Designing a nanobody against ribosomal protein L30

The target is 50S ribosomal protein L30 from Bacteria candidate phyla: MAKKLKVTLVKSIIGLSPKQEGTVHALGLRRIRQVVEHDDTPTIRGMISQVVFAVEVTEGRGAAVAEQGEPKVSRADRGIEPSGSKKKAERSEAS

The starting binder is a nanobody, numbered sequentially along its chain: EVQLLESGGGLVQAGDSLRLSCAASGRTSSIFMVGWFRQAPGKEREFVAAIYLIADLTYYADSVKGRFTISRDNAKNTVYLQMNSLKPEDTAIYYCAASRTASPSSYRRPSAYDYWGQGTQVTVSS

Predicted complex (target, then binder):
Amino acid sequence: MAKKLKVTLVKSIIGLSPKQEGTVHALGLRRIRQVVEHDDTPTIRGMISQVVFAVEVTEGRGAAVAEQGEPKVSRADRGIEPSGSKKKAERSEAS
Amino acid sequence: EVQLLESGGGLVQAGDSLRLSCAASGRTSSIFMVGWFRQAPGKEREFVAAIYLIADLTYYADSVKGRFTISRDNAKNTVYLQMNSLKPEDTAIYYCAASRTASPSSYRRPSAYDYWGQGTQVTVSS
Repeated sequence: MAKKLKVTLVKSIIGLSPKQEGTVHALGLRRIRQVVEHDDTPTIRGMISQVVFAVEVTEGRGAAVAEQGEPKVSRADRGIEPSGSKKKAERSEAS
Repeated sequence: EVQLLESGGGLVQAGDSLRLSCAASGRTSSIFMVGWFRQAPGKEREFVAAIYLIADLTYYADSVKGRFTISRDNAKNTVYLQMNSLKPEDTAIYYCAASRTASPSSYRRPSAYDYWGQGTQVTVSS
């Protein structure tokens, strides 16, 4: 299962260098408290490290878990595909 | 669930070095930040150092910068605190703590950490 990272912007981008601001935007973050999810790759970890002072990082959803709001059926990835659990990380049990 | 086991404490003289170890077991793949805290008798627990496991970025309290180094060995699921040039004011119980969240705004606060070790005593005599 590929491990995911959940990245939340927790500080304003005001005052960042152009490189840091570009990295925040490349991660898909624009506003405080925005959350994005990325594959856990060396490239993504490198980007996070450039702006580590501005983000929070937690384990994201694995293939077996979907982030659920109230209408569970509509977002259903049933999320349960225990394919080759070599790097078994999983389950953000949101909710 | 994660269990943390500290080791390496002891009695030393001012100027000496010690290395503390924090071995993690259990579901360690969800740990993104490890910190060291210390508590002297009659004082509140205070932040010493932290490492973001995501980025190998380290943080230190001002009182220990330049003397202490936090590091990790991923193969052993172990975080180390190398303490050099120890002073009597470093005397305390040192606690290892781990968090499922790497946070730049809360790494100094004990409440940001989900798991704690039992502590290891470090005593520095003058």

Every structure and binding effect described here is a computed prediction, and none has been measured.

Is the p.Phe32Tyr + p.Ser105Thr design worse at binding than the starting nanobody? Result: No, it is predicted to be better, and it becomes the best design so far. In CDR1, Tyr32 lies against target Leu5, Thr58 and Glu59, just as phenylalanine does. In CDR3, Thr105 grazes target Val10, Lys11 and Glu56, where serine has no lasting contact. Its extra methyl group may help, but the binder also repositions, and neither substitution can be credited alone.

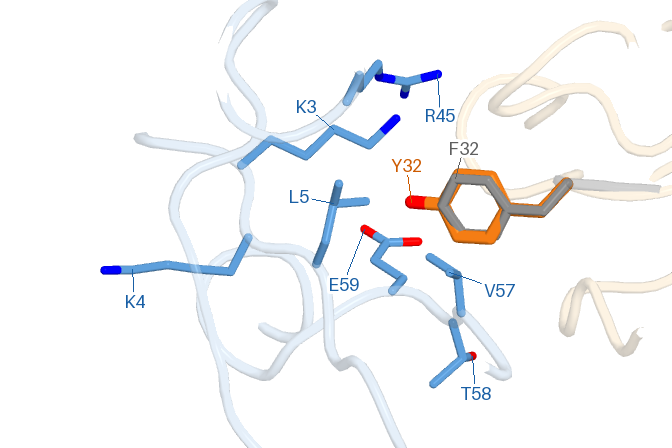
p.Phe32Tyr near target Leu5, Thr58 and Glu59, with the old side chain gray, the new one orange and target residues blue. In every panel, a dashed line is a polar contact in that particular model; only those that persist from model to model count as bonds in the text.

What does p.Tyr32Asn + p.Arg109Gly do to binding? Result: It impairs predicted binding. Asn32 only brushes target Arg45, Val57, Thr58 and Glu59, and no longer reaches Leu5. Binder position 109, in CDR3, has no stable contact before or after. Losing the broad aromatic face is the likelier cause, and a new hydrogen bond from binder Thr101 to target Thr58 does not compensate.

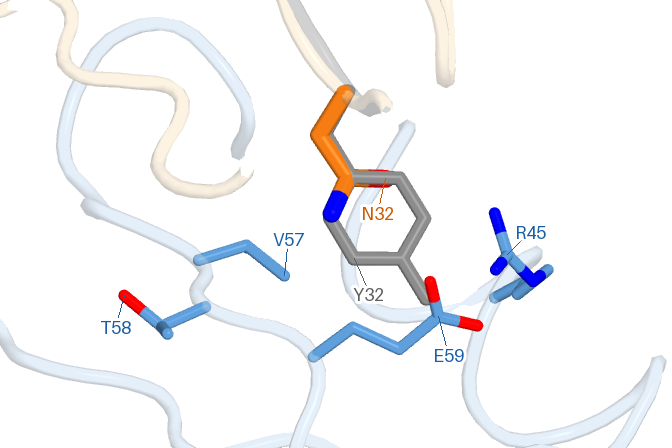
p.Tyr32Asn with target Arg45, Val57, Thr58 and Glu59.

Does p.Ile54Glu make the binder hold the target more tightly? Result: No, predicted binding is far weaker. Ile54, in CDR2, rests against target Ile48 in a helix and Val57 in a strand. With glutamate, the binder cannot be placed reliably at all. Burying a charge between hydrophobic side chains probably costs too much.

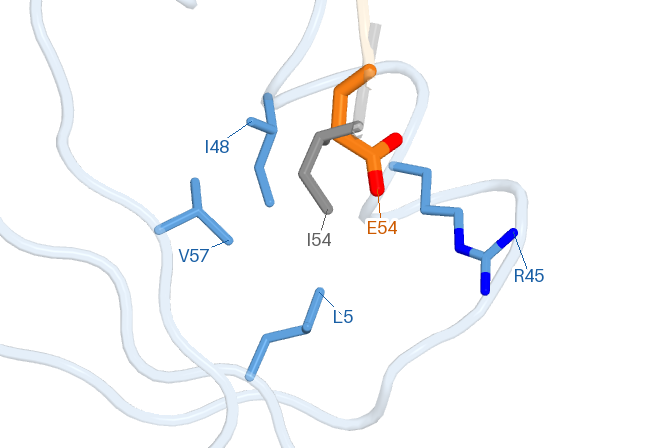
p.Ile54Glu among target Leu5, Arg45, Ile48 and Val57.

Is the p.Leu53Trp + p.Thr105Tyr design a poorer binder than the best design so far? Result: Yes, it is predicted to be worse. In CDR2, a glancing contact with target Arg45 becomes a backbone hydrogen bond, while Tyr105 leans on target Val10. But the binder moves: its Ile54 trades target Ile48 for Arg45, and its Ala55 leaves target Val52. The bulky rings may gain their contacts at the expense of the existing hydrophobic fit.

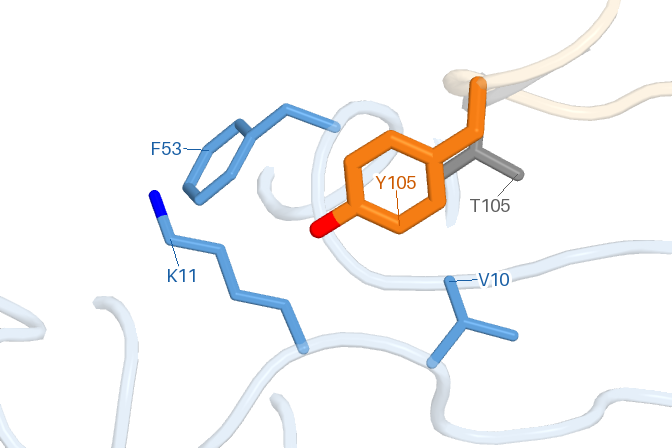
p.Thr105Tyr beside target Val10, Lys11 and Phe53.

How does p.Pro104Thr + p.Arg108Phe affect binding? Result: It weakens binding in the prediction. Pro104, in CDR3, nestles among target Val10, Phe53, Val55 and Glu56. Threonine keeps Phe53 and adds contact with target Val52, including a hydrogen bond to its backbone, but loses the rest. Binder position 108, also in CDR3, stays clear of the target. Proline's compact, rigid ring probably suits this largely nonpolar site better.

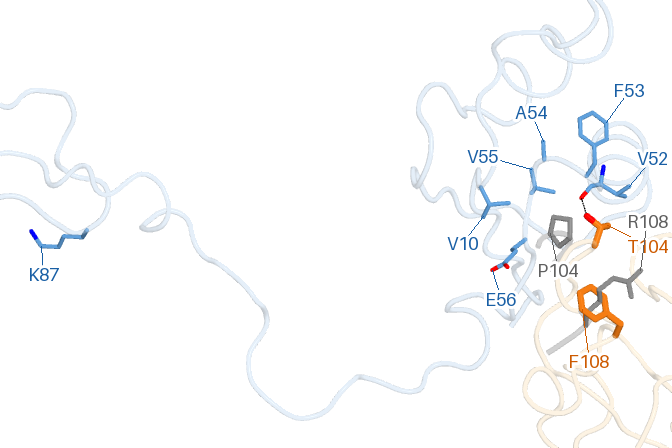
p.Pro104Thr + p.Arg108Phe, with target residues including Val10, Val52, Phe53 and Val55.

Does the p.Ile54Tyr + p.Pro104Leu design bind more tightly? Result: No, it is expected to bind far more weakly. No dependable arrangement of the complex emerges, so we have no new contacts to inspect. Both substitutions enlarge residues seated against hydrophobic target surfaces, Ile54 at Ile48 and Val57, and Pro104 at Val10, Phe53 and Val55. Shape may matter as much as hydrophobicity, though either change could be responsible.

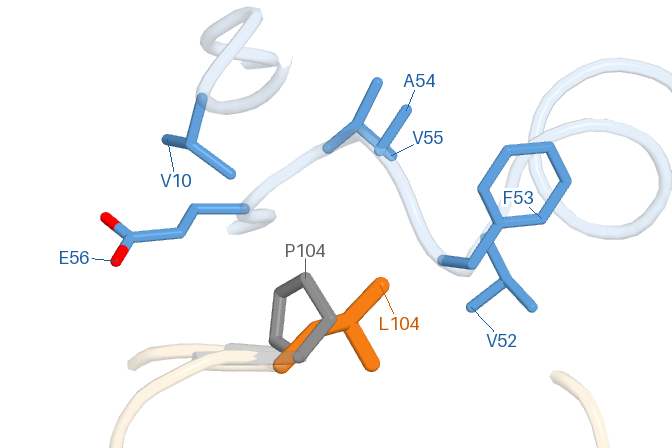
p.Pro104Leu overlaid on the earlier complex, near target Val10, Phe53 and Val55.

Is binding worse with p.Ser103Asn + p.Arg108Trp? Result: Yes, it is computed to be worse. Asn103, in CDR3, preserves serine's hydrogen bond to target Glu56, and Trp108 newly reaches target Glu81. However, the binder shifts and its Pro104 loses touch with Glu56. The larger side chain at 103 may disturb the loop, but these contacts do not settle the cause.

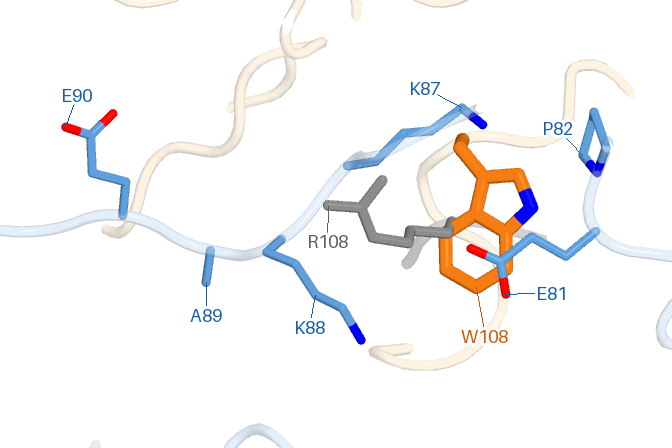
p.Arg108Trp near target Glu81, Pro82 and Lys87 through Glu90.

What happens to binding with p.Thr101Ser + p.Arg109Glu? Result: Predicted binding declines. Thr101, in CDR3, sits against target Glu56, whereas serine meets target Thr58 in an altered pose. Binder position 109 still has no stable contact. The lost methyl group could matter, as could a charge reversal in a loop that faces an acidic target residue.

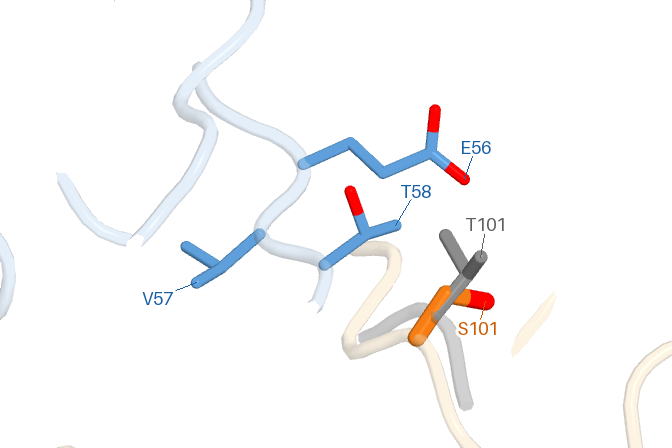
p.Thr101Ser beside target Glu56, Val57 and Thr58.

Does p.Tyr32His + p.Arg108Pro tighten the binder's grip? Result: No, modelled binding is weaker. His32 keeps contact with target Thr58 and forms a hydrogen bond to the backbone of target Glu59, but gives up Leu5. A smaller, more polar ring may cover this patch less well. Pro108 makes no lasting contact, although it could reshape CDR3.

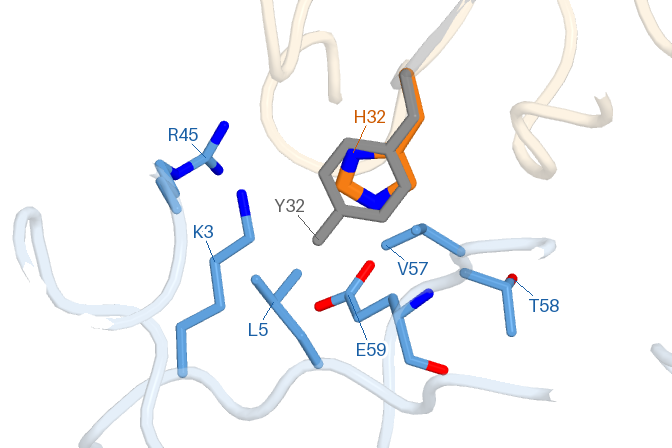
p.Tyr32His with target Leu5, Thr58 and Glu59.

Does the p.Ser103Asp + p.Tyr113Met design fall below the best design so far? Result: Yes, it is predicted to be far worse, with no trustworthy placement on the target. Ser103 forms a hydrogen bond with target Glu56, so aspartate would set one negative charge against another. That repulsion is a plausible cause, though replacing Tyr113, a CDR3 residue away from the interface, may contribute.

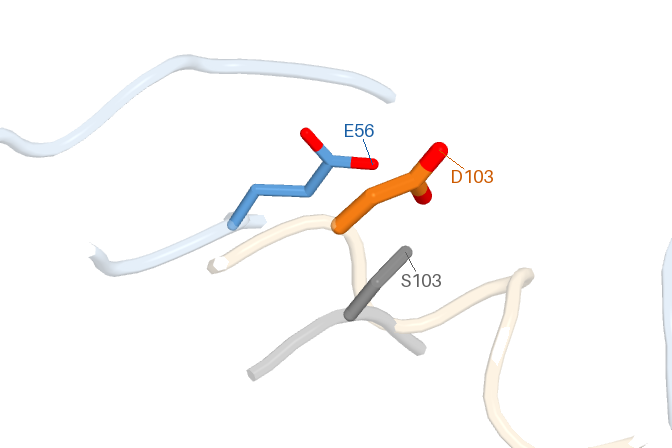
p.Ser103Asp overlaid on the earlier complex, next to target Glu56.

What is the effect of p.Ala55Tyr + p.Arg109His? Result: It reduces predicted binding. Tyr55, in CDR2, keeps alanine's contacts with target Ser49 and Val52 and extends to Ile48. Meanwhile, binder Ile54 loses Ile48 and meets target Arg45, suggesting that the ring displaces a useful neighbor. His109, like the arginine it replaces, has no stable partner on the target.

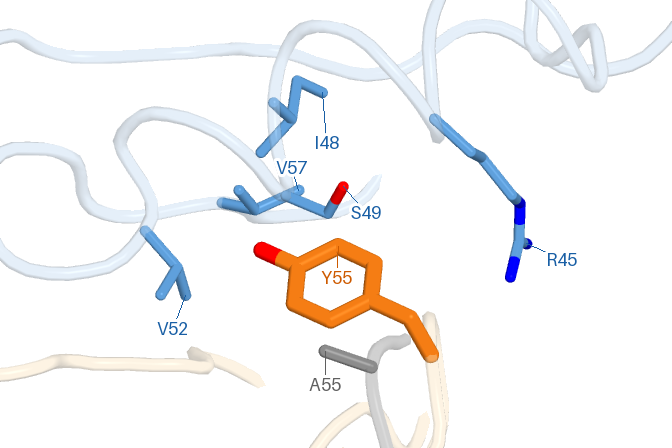
p.Ala55Tyr near target Ile48, Ser49 and Val52.

Does the p.Tyr52Leu design bind the target more tightly? Result: Yes, it is predicted to bind more tightly, and it becomes the best design so far. Binder Tyr52, in CDR2, presses against target Val52 and forms a hydrogen bond to the backbone of target Val55. Leucine merely skims Val52. These diminished contacts do not explain the gain; perhaps removing the ring lets the binder settle more comfortably, since its pose changes.

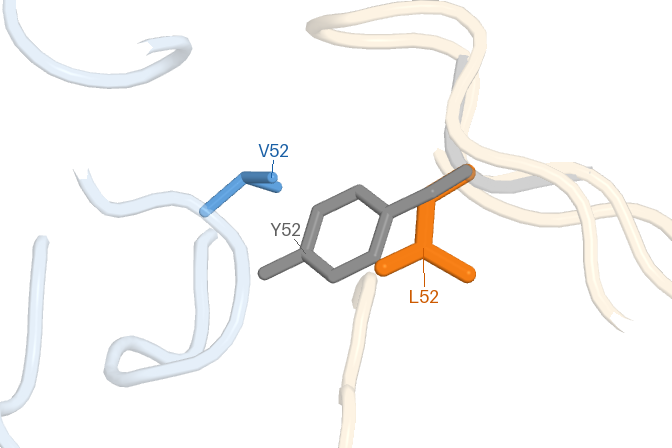
p.Tyr52Leu in the binder beside target Val52.

Is the p.Leu57Ser + p.Tyr113His design worse than the best design so far? Result: No, they are comparable in the prediction, and the substitutions are not kept. Binder Ser57, in CDR2, touches target Val52 as leucine does, and position 113 remains out of contact. At target Thr58, binder Arg100 loses a backbone hydrogen bond while binder Thr101 gains contact. A large hydrophobic side chain seems unnecessary at binder position 57.

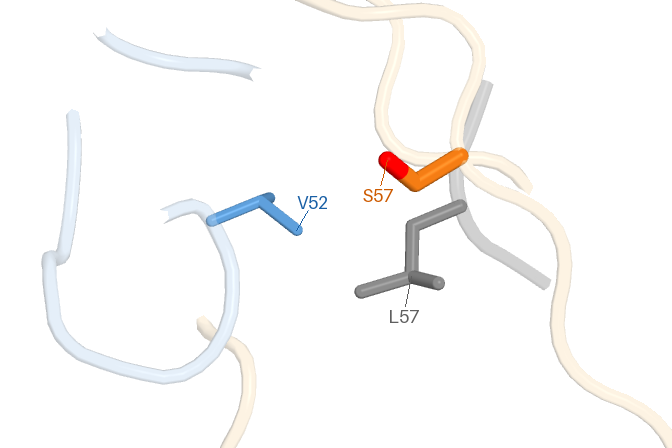
p.Leu57Ser next to target Val52.

What does p.Leu57Lys + p.Ser106Arg do to binding? Result: It enhances predicted binding, and this design becomes the best so far. Lys57 maintains the contact with target Val52, presumably through its hydrocarbon stem. In CDR3, Ser106 has no lasting contact, but arginine reaches target Glu56 and forms a salt bridge. That charge pair is the likeliest explanation, although neither substitution is tested alone.

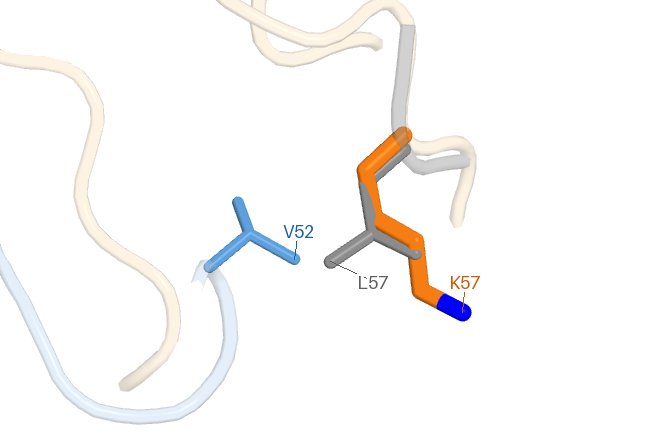
p.Leu57Lys next to target Val52.

Does p.Ala102Ile give tighter binding? Result: No, computed binding is far weaker. Ala102, in CDR3, makes a backbone-to-backbone hydrogen bond with target Val57. Isoleucine keeps that bond and adds side-chain contact with Val57, but binder Tyr32 loses its own contact there. The branched side chain probably crowds a place where the chains approach closely.

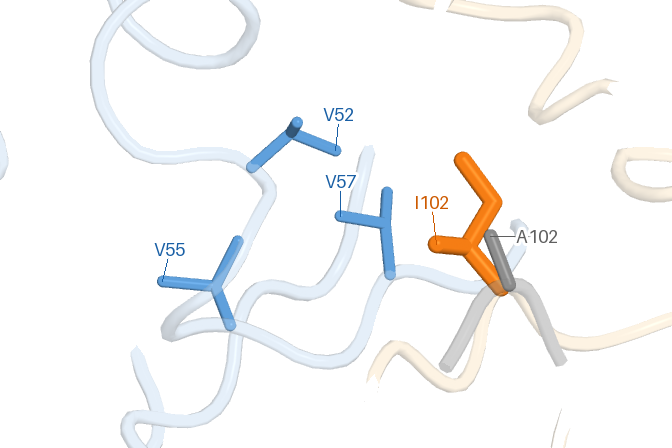
p.Ala102Ile with target Val52, Val55 and Val57.

Is the p.Ser103Val design worse at binding? Result: Yes, the prediction is worse. Valine still touches target Glu56 but has no hydroxyl to hydrogen-bond with it, and binder Pro104 loses target Val10. Taken with the asparagine and aspartate designs, this suggests that the position needs a small, uncharged hydrogen-bond donor.

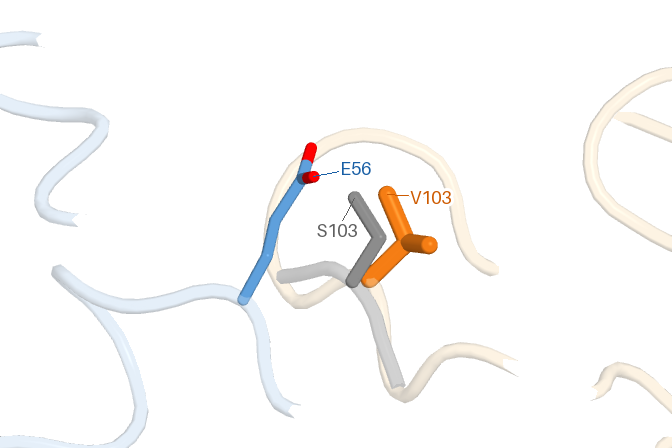
p.Ser103Val beside target Glu56.

How does p.Tyr32Ala change binding? Result: It greatly impairs predicted binding. Tyr32 now spans target Leu5, Val57, Thr58 and Glu59, whereas alanine reaches only Glu59. The binder shifts and its Thr101 gains a hydrogen bond to target Thr58, without rescuing the design. Because this substitution comes alone, it is good evidence that the large side chain matters.

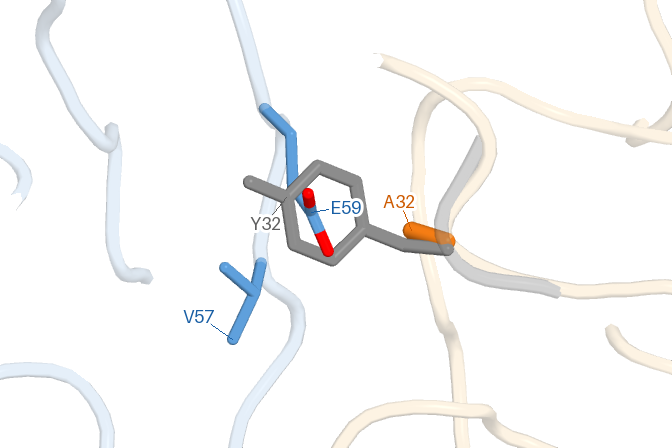
p.Tyr32Ala with target Val57 and Glu59.

Does the p.Tyr32Phe design bind more tightly than the best design so far? Result: No, predicted binding is essentially unchanged, and tyrosine stays. Phenylalanine covers the same target residues, Leu5, Val57, Thr58 and Glu59. The ring therefore seems to matter more than the hydroxyl, hinting that the first design's gain owes more to Thr105.

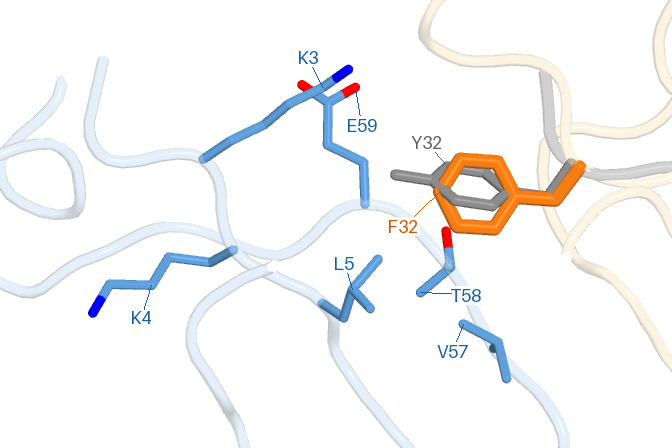
p.Tyr32Phe with target Leu5, Val57, Thr58 and Glu59.

The best design overall carries p.Phe32Tyr + p.Tyr52Leu + p.Leu57Lys + p.Ser105Thr + p.Ser106Arg. It has a confidently modelled interface and is predicted to bind far better than the starting nanobody.

Its sequence is: EVQLLESGGGLVQAGDSLRLSCAASGRTSSIYMVGWFRQAPGKEREFVAAILLIADKTYYADSVKGRFTISRDNAKNTVYLQMNSLKPEDTAIYYCAASRTASPTRYRRPSAYDYWGQGTQVTVSS

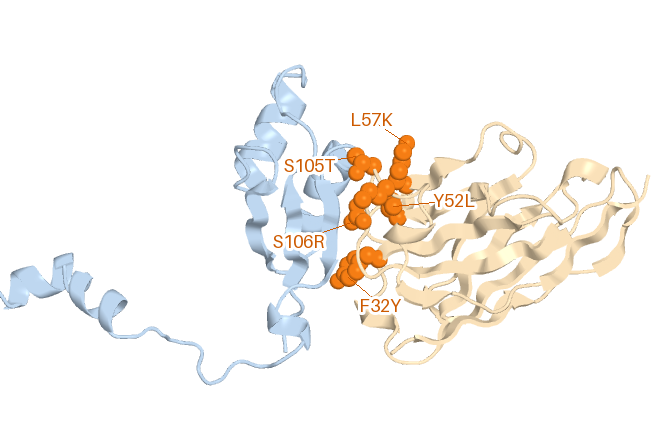
The final complex, with the target pale blue, the binder pale orange and side chains that differ from the start as orange spheres.

So what does this target want from a binder? The predictions favor close coverage of the target strand from Val55 to Glu59 and its hydrophobic neighbors. On the binder, that means phenylalanine or tyrosine at 32, isoleucine at 54 against target Leu5, Arg45, Ile48 and Val57, and a small alanine at 102 pairing with the backbone of target Val57. Proline at 104 fits against target Val10, Phe53 and Val55. Target Glu56 is best met by a small donor, Ser103, and a positive charge, Arg106. Around these, the favored binder has leucine rather than tyrosine at 52, alanine at 55, and threonines at 101 and 105, and it keeps Arg27 paired with target Glu59. Binder position 57 is more tolerant.

The predictions argue against shrinking the ring at binder position 32, placing acids at 54 or 103, and adding bulk at 102 or, less certainly, at 53, 54, 55, 104 and 105. Every design that replaces binder Arg108 or Arg109 also fares worse, though always alongside another substitution. An added contact or hydrogen bond is no guarantee of improvement here, especially when it costs a neighboring residue its fit.